# Redesigning a Minibinder Against the Histidine Kinase YpdA, Round by Round

The target is the sensor histidine kinase YpdA from a Spirochaetia bacterium; the sequence shown may be only one domain of it. Sensor histidine kinases help bacteria turn signals into responses by passing on phosphate groups. The binder is a minibinder of 94 residues.

Target sequence: MQLAKDFITLESEFENINAYMAIEQARFGDKIAVQYEIEGDTSFLIPPLILQPLVENAVKHGLQKSLHPGSVVITARIEQDEASLCIADNGVGMEEAVLATIYGESHGLDNVNQRLINLYGSEYSLRIESKVGEGTKVWLRIPCNTES

Starting binder sequence: DELEIRIRARYRGRELLKIIRIRLSDDPRVRDRQRRLFRRLLAETVRAFAFLDVERIVVRFRFDDGFPPVVVEVRDGRLRIRFGDEVIVIELPR

The site on the target combines a helix, running from about Glu11 to Ala26, with a strand from Ala33 to Glu39 and the loops around Gly29 and Asp41. It is rich in acid: Glu11, Glu15, Asp30, Glu37, Glu39 and Asp41 all belong to it. Between these charges lie small or greasy residues such as Ala19, Ala22 and Val34.

The starting binder meets this site with two elements. Its second strand pairs with the target's strand through backbone hydrogen bonds, and its first helix sets Arg33, Arg36 and Arg40 against the target's acids, with Leu37 and Leu41 packing among them. Everything here is computed, not measured: the structures are models, and each verdict on binding is a prediction drawn from how the modelled interface scores.

Each round below changes the running best, which at first is the starting design.

1. Round 1 tests the mutation R14Q, on the binder's second strand. It is predicted to bind about as well as the running best, so the starting design stays in place. Arg14 packs on the target's Asp30, while Gln14 makes only slight contact with Gly29 and Asp30. Since the prediction hardly moves, that packing probably contributes little.

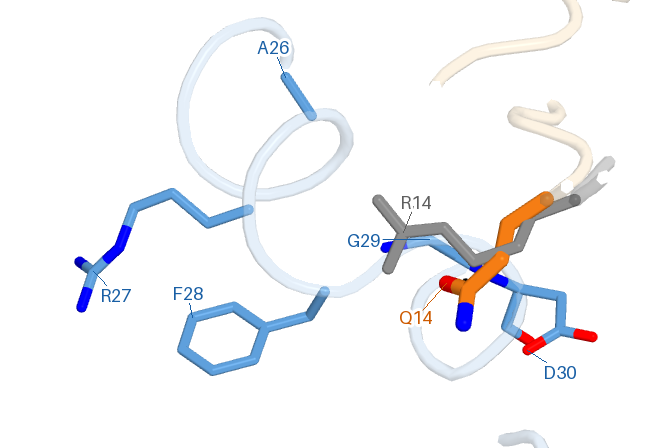
The mutation R14Q in close-up, with the old side chain in gray, the new one in orange and the target's residues, including Gly29 and Asp30, in blue. In every panel, a dashed line is a polar contact in that particular model; the description keeps to bonds found in a majority of the models.

2. Round 2 tests R33Y, on the binder's first helix. It comes out far behind in the prediction, and the starting design remains the running best. Arg33 forms a salt bridge with the target's Asp41 and packs on Ser43. With Tyr33 the model finds no placement it can trust, so there are no new contacts to read. A likely reason is charge: tyrosine is aromatic but neutral, and cannot replace arginine's salt bridge to an acid.

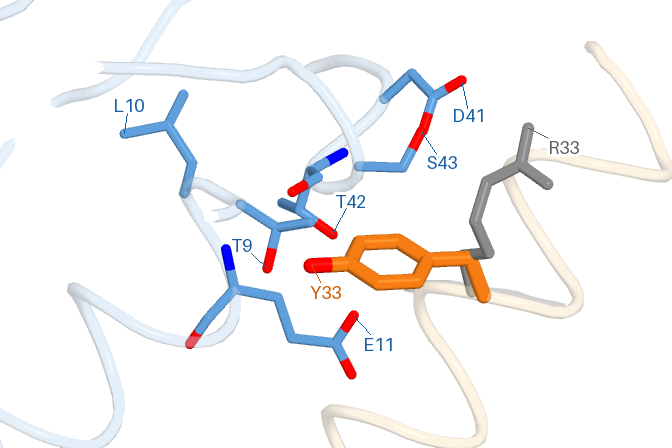
The mutation R33Y, with the variant laid onto the earlier design's pose, near the target's Asp41, Thr42 and Ser43.

3. Round 3 tests E44Q, also on the first helix. It is predicted to bind better, and is carried forward as the new running best. Glu44 has a hydrogen bond to the target's Asn18. Gln44 keeps it, adds one to the backbone of Glu15, and packs on Asn18 and Ala19; nearby, the binder's Leu41 now packs on Glu15 too. The gain plausibly comes from removing a negative charge beside the target's acidic Glu15 while keeping a polar side chain.

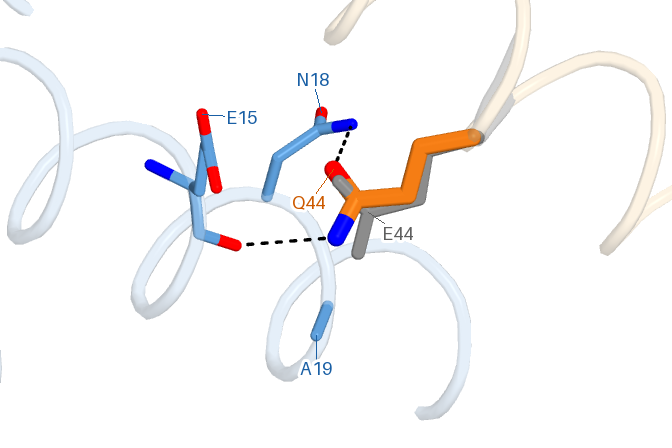
The mutation E44Q beside the target's Glu15, Asn18 and Ala19.

4. Round 4 tests E15R + K18M + L37F + R40S, two changes on the second strand and two on the first helix. The combination is expected to hurt badly, and the E44Q design stays the running best. Before the change, the binder's Glu15 pairs with the target's Asp30 through the backbone, Lys18 has a hydrogen bond to Asn18 and packs on Asn18 and Tyr36, Leu37 packs on Glu11, Phe14 and Thr42, and Arg40 has salt bridges with Glu11 and Glu15. Afterwards no dependable pose remains. Losing the positive charge of Arg40 may well contribute, but four mutations made together cannot be given separate shares of the blame.

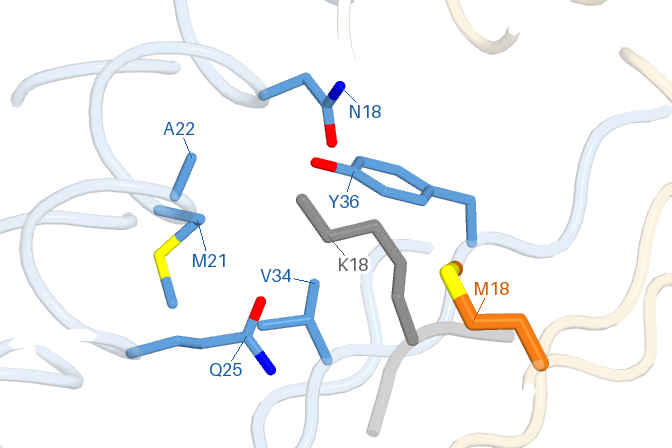
The K18M part of the combination, with the variant laid onto the earlier design's pose, near the target's Asn18, Val34 and Tyr36.

5. Round 5 tests A48I, on the first helix. The prediction shows no real change, so the mutation is not kept. Ala48 has only a faint contact with the target's Ala22, whereas Ile48 packs on both Ala19 and Ala22. The larger greasy side chain does fill more space, but the contacts do not explain why this brings no predicted benefit.

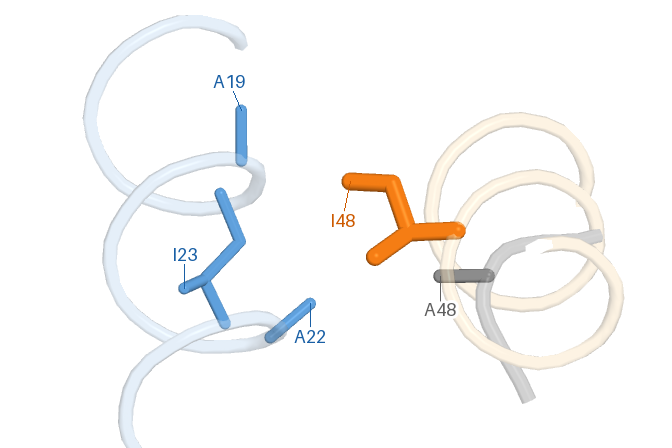
The mutation A48I beside the target's Ala19, Ala22 and Ile23.

6. Round 6 tests I19V, on the second strand. It comes out level with the running best, which stays as it was. Ile19 and Val19 make the same contacts: backbone hydrogen bonds with the target's Val34 and Tyr36, and packing on Gln35. The two side chains are both nonpolar and close in size, which probably accounts for the tie.

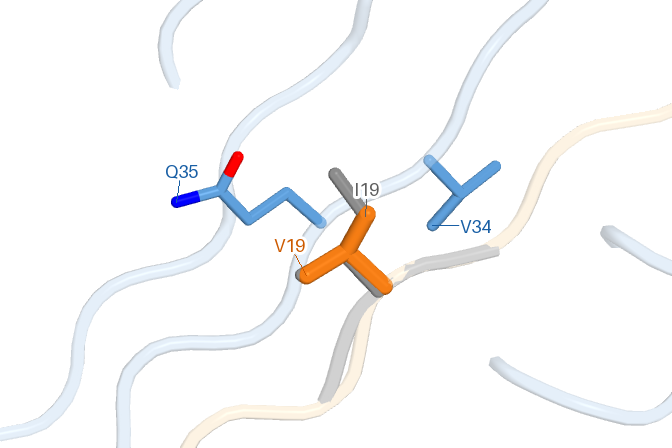
The mutation I19V beside the target's Val34 and Gln35.

7. Round 7 tests L41K, on the first helix. It is predicted to bind much worse, and the running best is unchanged. Leu41 packs on the target's Glu15 and Asn18; with Lys41 the model loses any convincing pose. The neighbouring Glu15 might seem to invite a positive charge, so the result suggests that this spot depends more on a nonpolar side chain than on an extra charge.

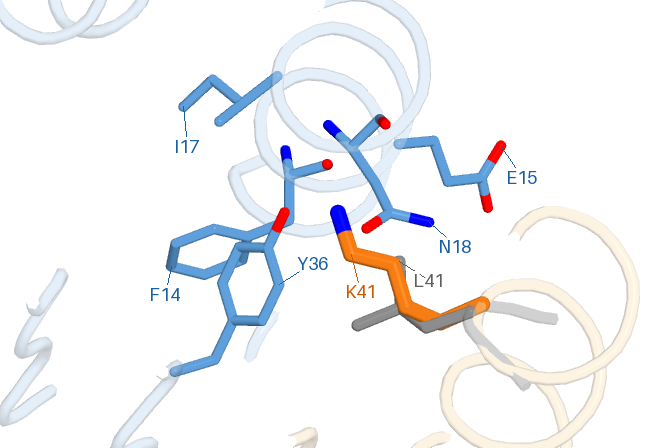
The mutation L41K, with the variant laid onto the earlier design's pose, near the target's Glu15, Asn18 and Tyr36.

8. Round 8 tests K18Q, on the second strand. It comes out ahead in the prediction and is carried forward, so the running best now holds E44Q and K18Q. Lys18 has a hydrogen bond to the target's Asn18 and packs on Asn18 and Tyr36. Gln18 keeps the hydrogen bond and packs on Val34 and Tyr36. Glutamine is polar but uncharged, which may suit a spot where a polar residue and greasy ones lie side by side.

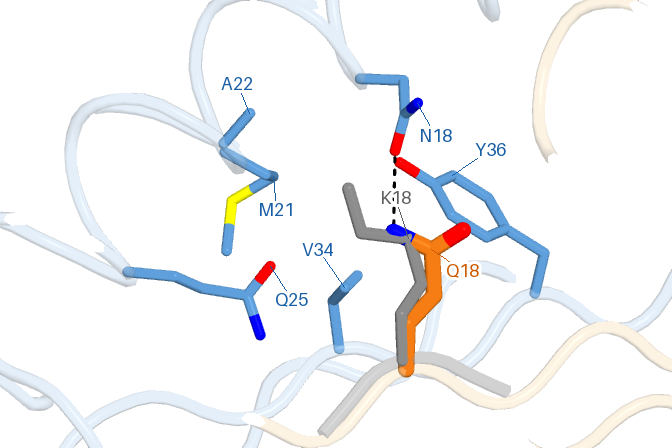
The mutation K18Q near the target's Asn18, Val34 and Tyr36.

9. Round 9 tests E2I, on the binder's first strand. The prediction is essentially the same, and the mutation is dropped. Neither Glu2 nor Ile2 has a lasting contact with the target, which fits the flat result. Elsewhere, the binder's Arg21 loses its salt bridge with the target's Glu37, and the contacts do not show why that costs nothing.

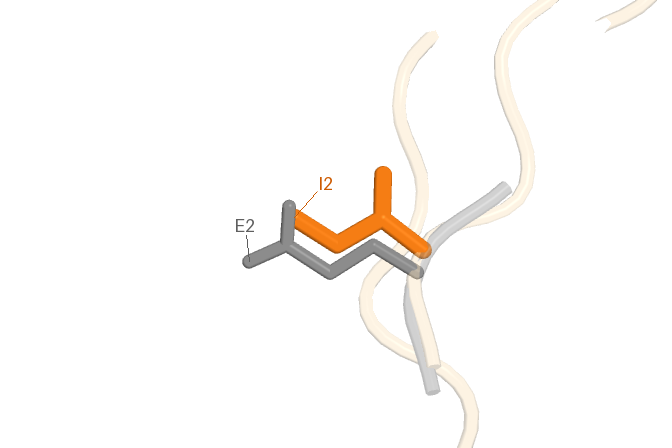
The mutation E2I, with no target residue close enough to be drawn.

10. Round 10 tests L17P, on the second strand. It is expected to hurt severely, and the running best stays put. Leu17 has backbone hydrogen bonds to the target's Gln25 and Val34 and packs on Ala33. Pro17 keeps the contacts with Gln25 and Ala33 but loses the pairing with Val34. Proline is generally a poor fit in a paired strand, and this is the likely cause.

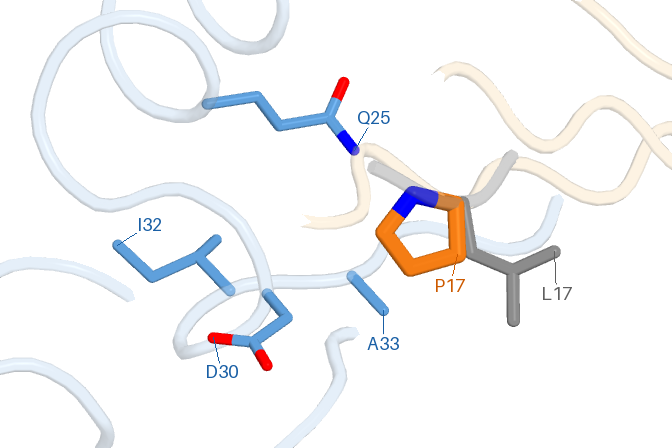
The mutation L17P near the target's Gln25, Asp30 and Ala33.

11. Round 11 tests I19V again, this time with K18Q already in the binder. The prediction again barely shifts, and Ile19 stays in the running best. As before, both side chains pack on the target's Gln35 while the backbone pairs with Val34 and Tyr36. The close match in size and polarity remains the simplest explanation.

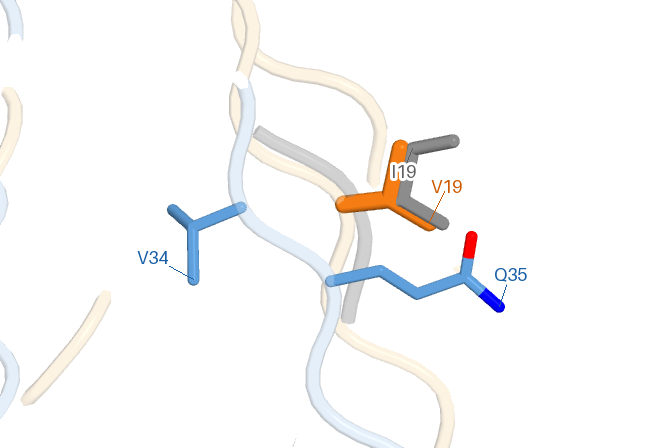
The mutation I19V, in the binder that carries K18Q, beside the target's Val34 and Gln35.

12. Round 12 tests D65G, in a loop of the binder. It is predicted to bind about equally well, and the running best does not change. Neither Asp65 nor Gly65 has a steady contact with the target, so a neutral result is unsurprising.

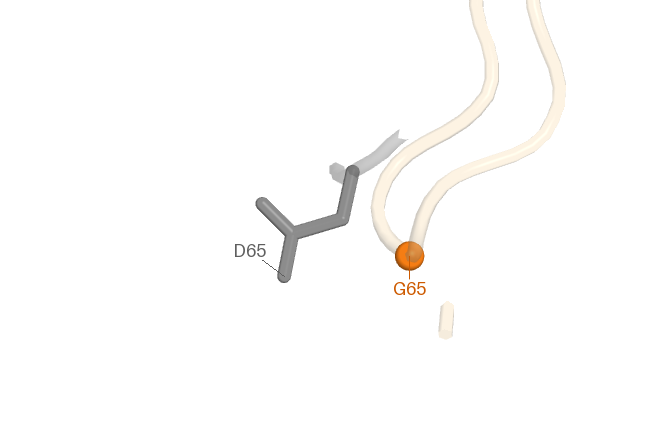
The mutation D65G, with no target residue close enough to be drawn.

13. Round 13 tests R14E + I19V + A48I + F49W, two changes on the second strand and two on the first helix. Together they are predicted to bind better, and all four are carried forward alongside E44Q and K18Q. Arg14 has a hydrogen bond to the backbone of the target's Arg27; Glu14 has one to the backbone of Asp30 instead, despite the like charge nearby, and both pack on Gly29. Val19 repeats the contacts of Ile19, and Ile48 again packs on Ala19 and Ala22. Phe49 only grazes Gln25, whereas Trp49 packs on Ala22 and Gln25 and has a hydrogen bond to the backbone of Ala22. The binder's Gln18 and Gln44 also gain hydrogen bonds, to Gln25 and to the backbone of Ala19, while some contacts of Glu15, Leu17 and Gln18 are lost. Tryptophan's larger aromatic surface may help, but the round cannot divide the credit.

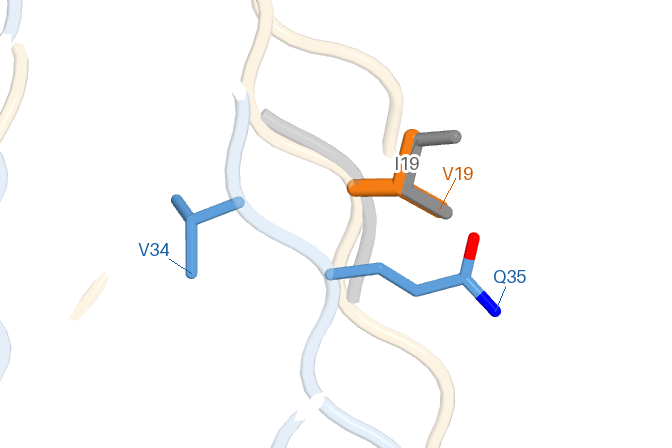
The I19V part of the combination beside the target's Val34 and Gln35.

14. Round 14 tests E14R + V19I + V46S + W49F, which undoes three of those changes and adds a new one on the first helix. It is predicted to bind worse, and the running best keeps Glu14, Val19, Val46 and Trp49. Arg14 returns to the backbone of the target's Arg27, and Ile19 matches Val19. Position 46 has no steady contact either way. Phe49 still packs on Ala22 but loses the packing on Gln25 and the hydrogen bond. The binder's Leu41 and Gln44 each lose a hydrogen bond as well, though Leu52 gains packing on Ala26. The smaller aromatic ring at position 49 is a plausible factor, not an isolated one.

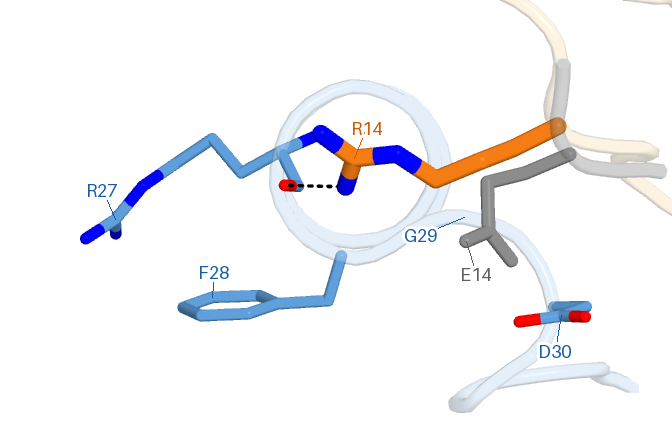
The E14R part of the combination near the target's Arg27, Gly29 and Asp30.

15. Round 15 tests R23E, on the second strand. It falls far behind in the prediction, and the running best stands. Arg23 pairs with the target's Ile38 through the backbone and packs on Glu39. In the variant the binder sits in a different pose, where Glu23 contacts the target's Arg27, including through a salt bridge. An acid placed near Glu39 would face a like charge, which probably disfavors the original arrangement.

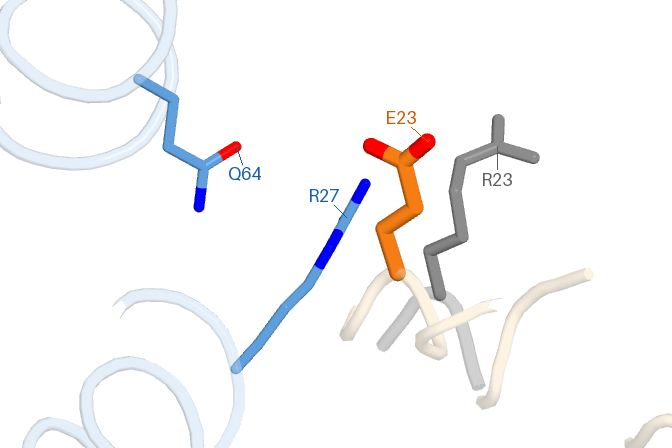
The mutation R23E, with the old binder laid onto the new pose, near the target's Arg27 and Gln64.

16. Round 16 tests L17F + R21M + R40P + L41V, two changes on the second strand and two on the first helix. The set is predicted to bind far worse, and the running best is kept. Before the change, Leu17 and Arg21 pair with the target's strand through their backbones, Arg21 and Arg40 have salt bridges with Glu37 and with Glu11 and Glu15, and Leu41 packs on Glu15 and Asn18. Afterwards no reliable pose is left. The loss of two positive charges facing acids is one likely factor, but the contributions cannot be separated.

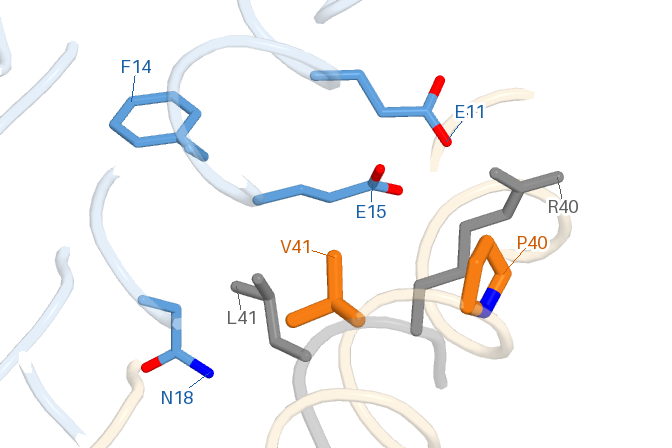
The L41V and R40P parts of the combination, with the variant laid onto the earlier design's pose, near the target's Glu11, Glu15 and Asn18.

The overall best is the design from round 13, which carries R14E + K18Q + I19V + E44Q + A48I + F49W. It is predicted to bind far better than the starting design, and its modelled interface is a confident one. Whether it binds in reality is unknown.

Final binder sequence: DELEIRIRARYRGEELLQVIRIRLSDDPRVRDRQRRLFRRLLAQTVRIWAFLDVERIVVRFRFDDGFPPVVVEVRDGRLRIRFGDEVIVIELPR

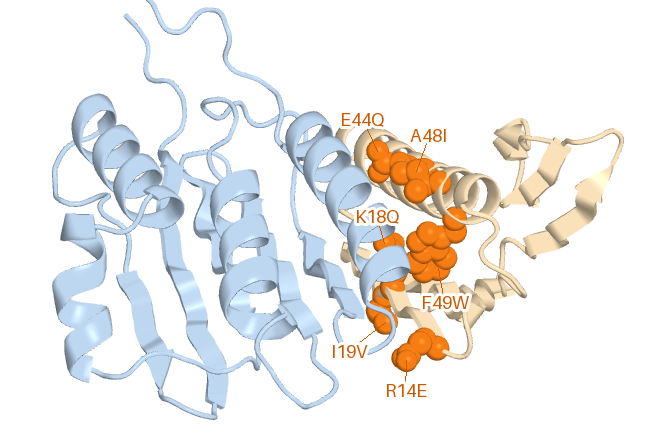
The whole final complex, with the target in pale blue, the binder in pale orange and the side chains that differ from the start as orange spheres.

What does this target want from a binder? The predictions favor, first, a strand that pairs cleanly with the target's Val34, Tyr36 and Ile38. Position 17 should avoid proline, position 19 accepts isoleucine or valine equally, and position 23 should keep its arginine near Glu39 and not take an acid.

Second, they favor positive charge on the helix where the target is acidic. Arg33, facing Asp41, has the clearest support, because replacing it alone is predicted to be very costly. Arg40, facing Glu11 and Glu15, looks important too, but it changed only in combinations. Arg36, facing Glu11, was never tested.

Third, the middle of the interface calls for neutral side chains. Leucine suits position 41, where lysine is strongly disfavored. Glutamine suits positions 18 and 44, where it can reach the target's Asn18 without carrying a charge.

Other positions carry less certain lessons. Tryptophan at 49 and glutamate at 14 belong to the best design, but neither was tested alone; isoleucine at 48 made no difference by itself. Positions 2 and 65, away from the target, had little effect when changed. The main things to avoid are proline in the pairing strand, acids facing the target's acids, and a charge in place of Leu41.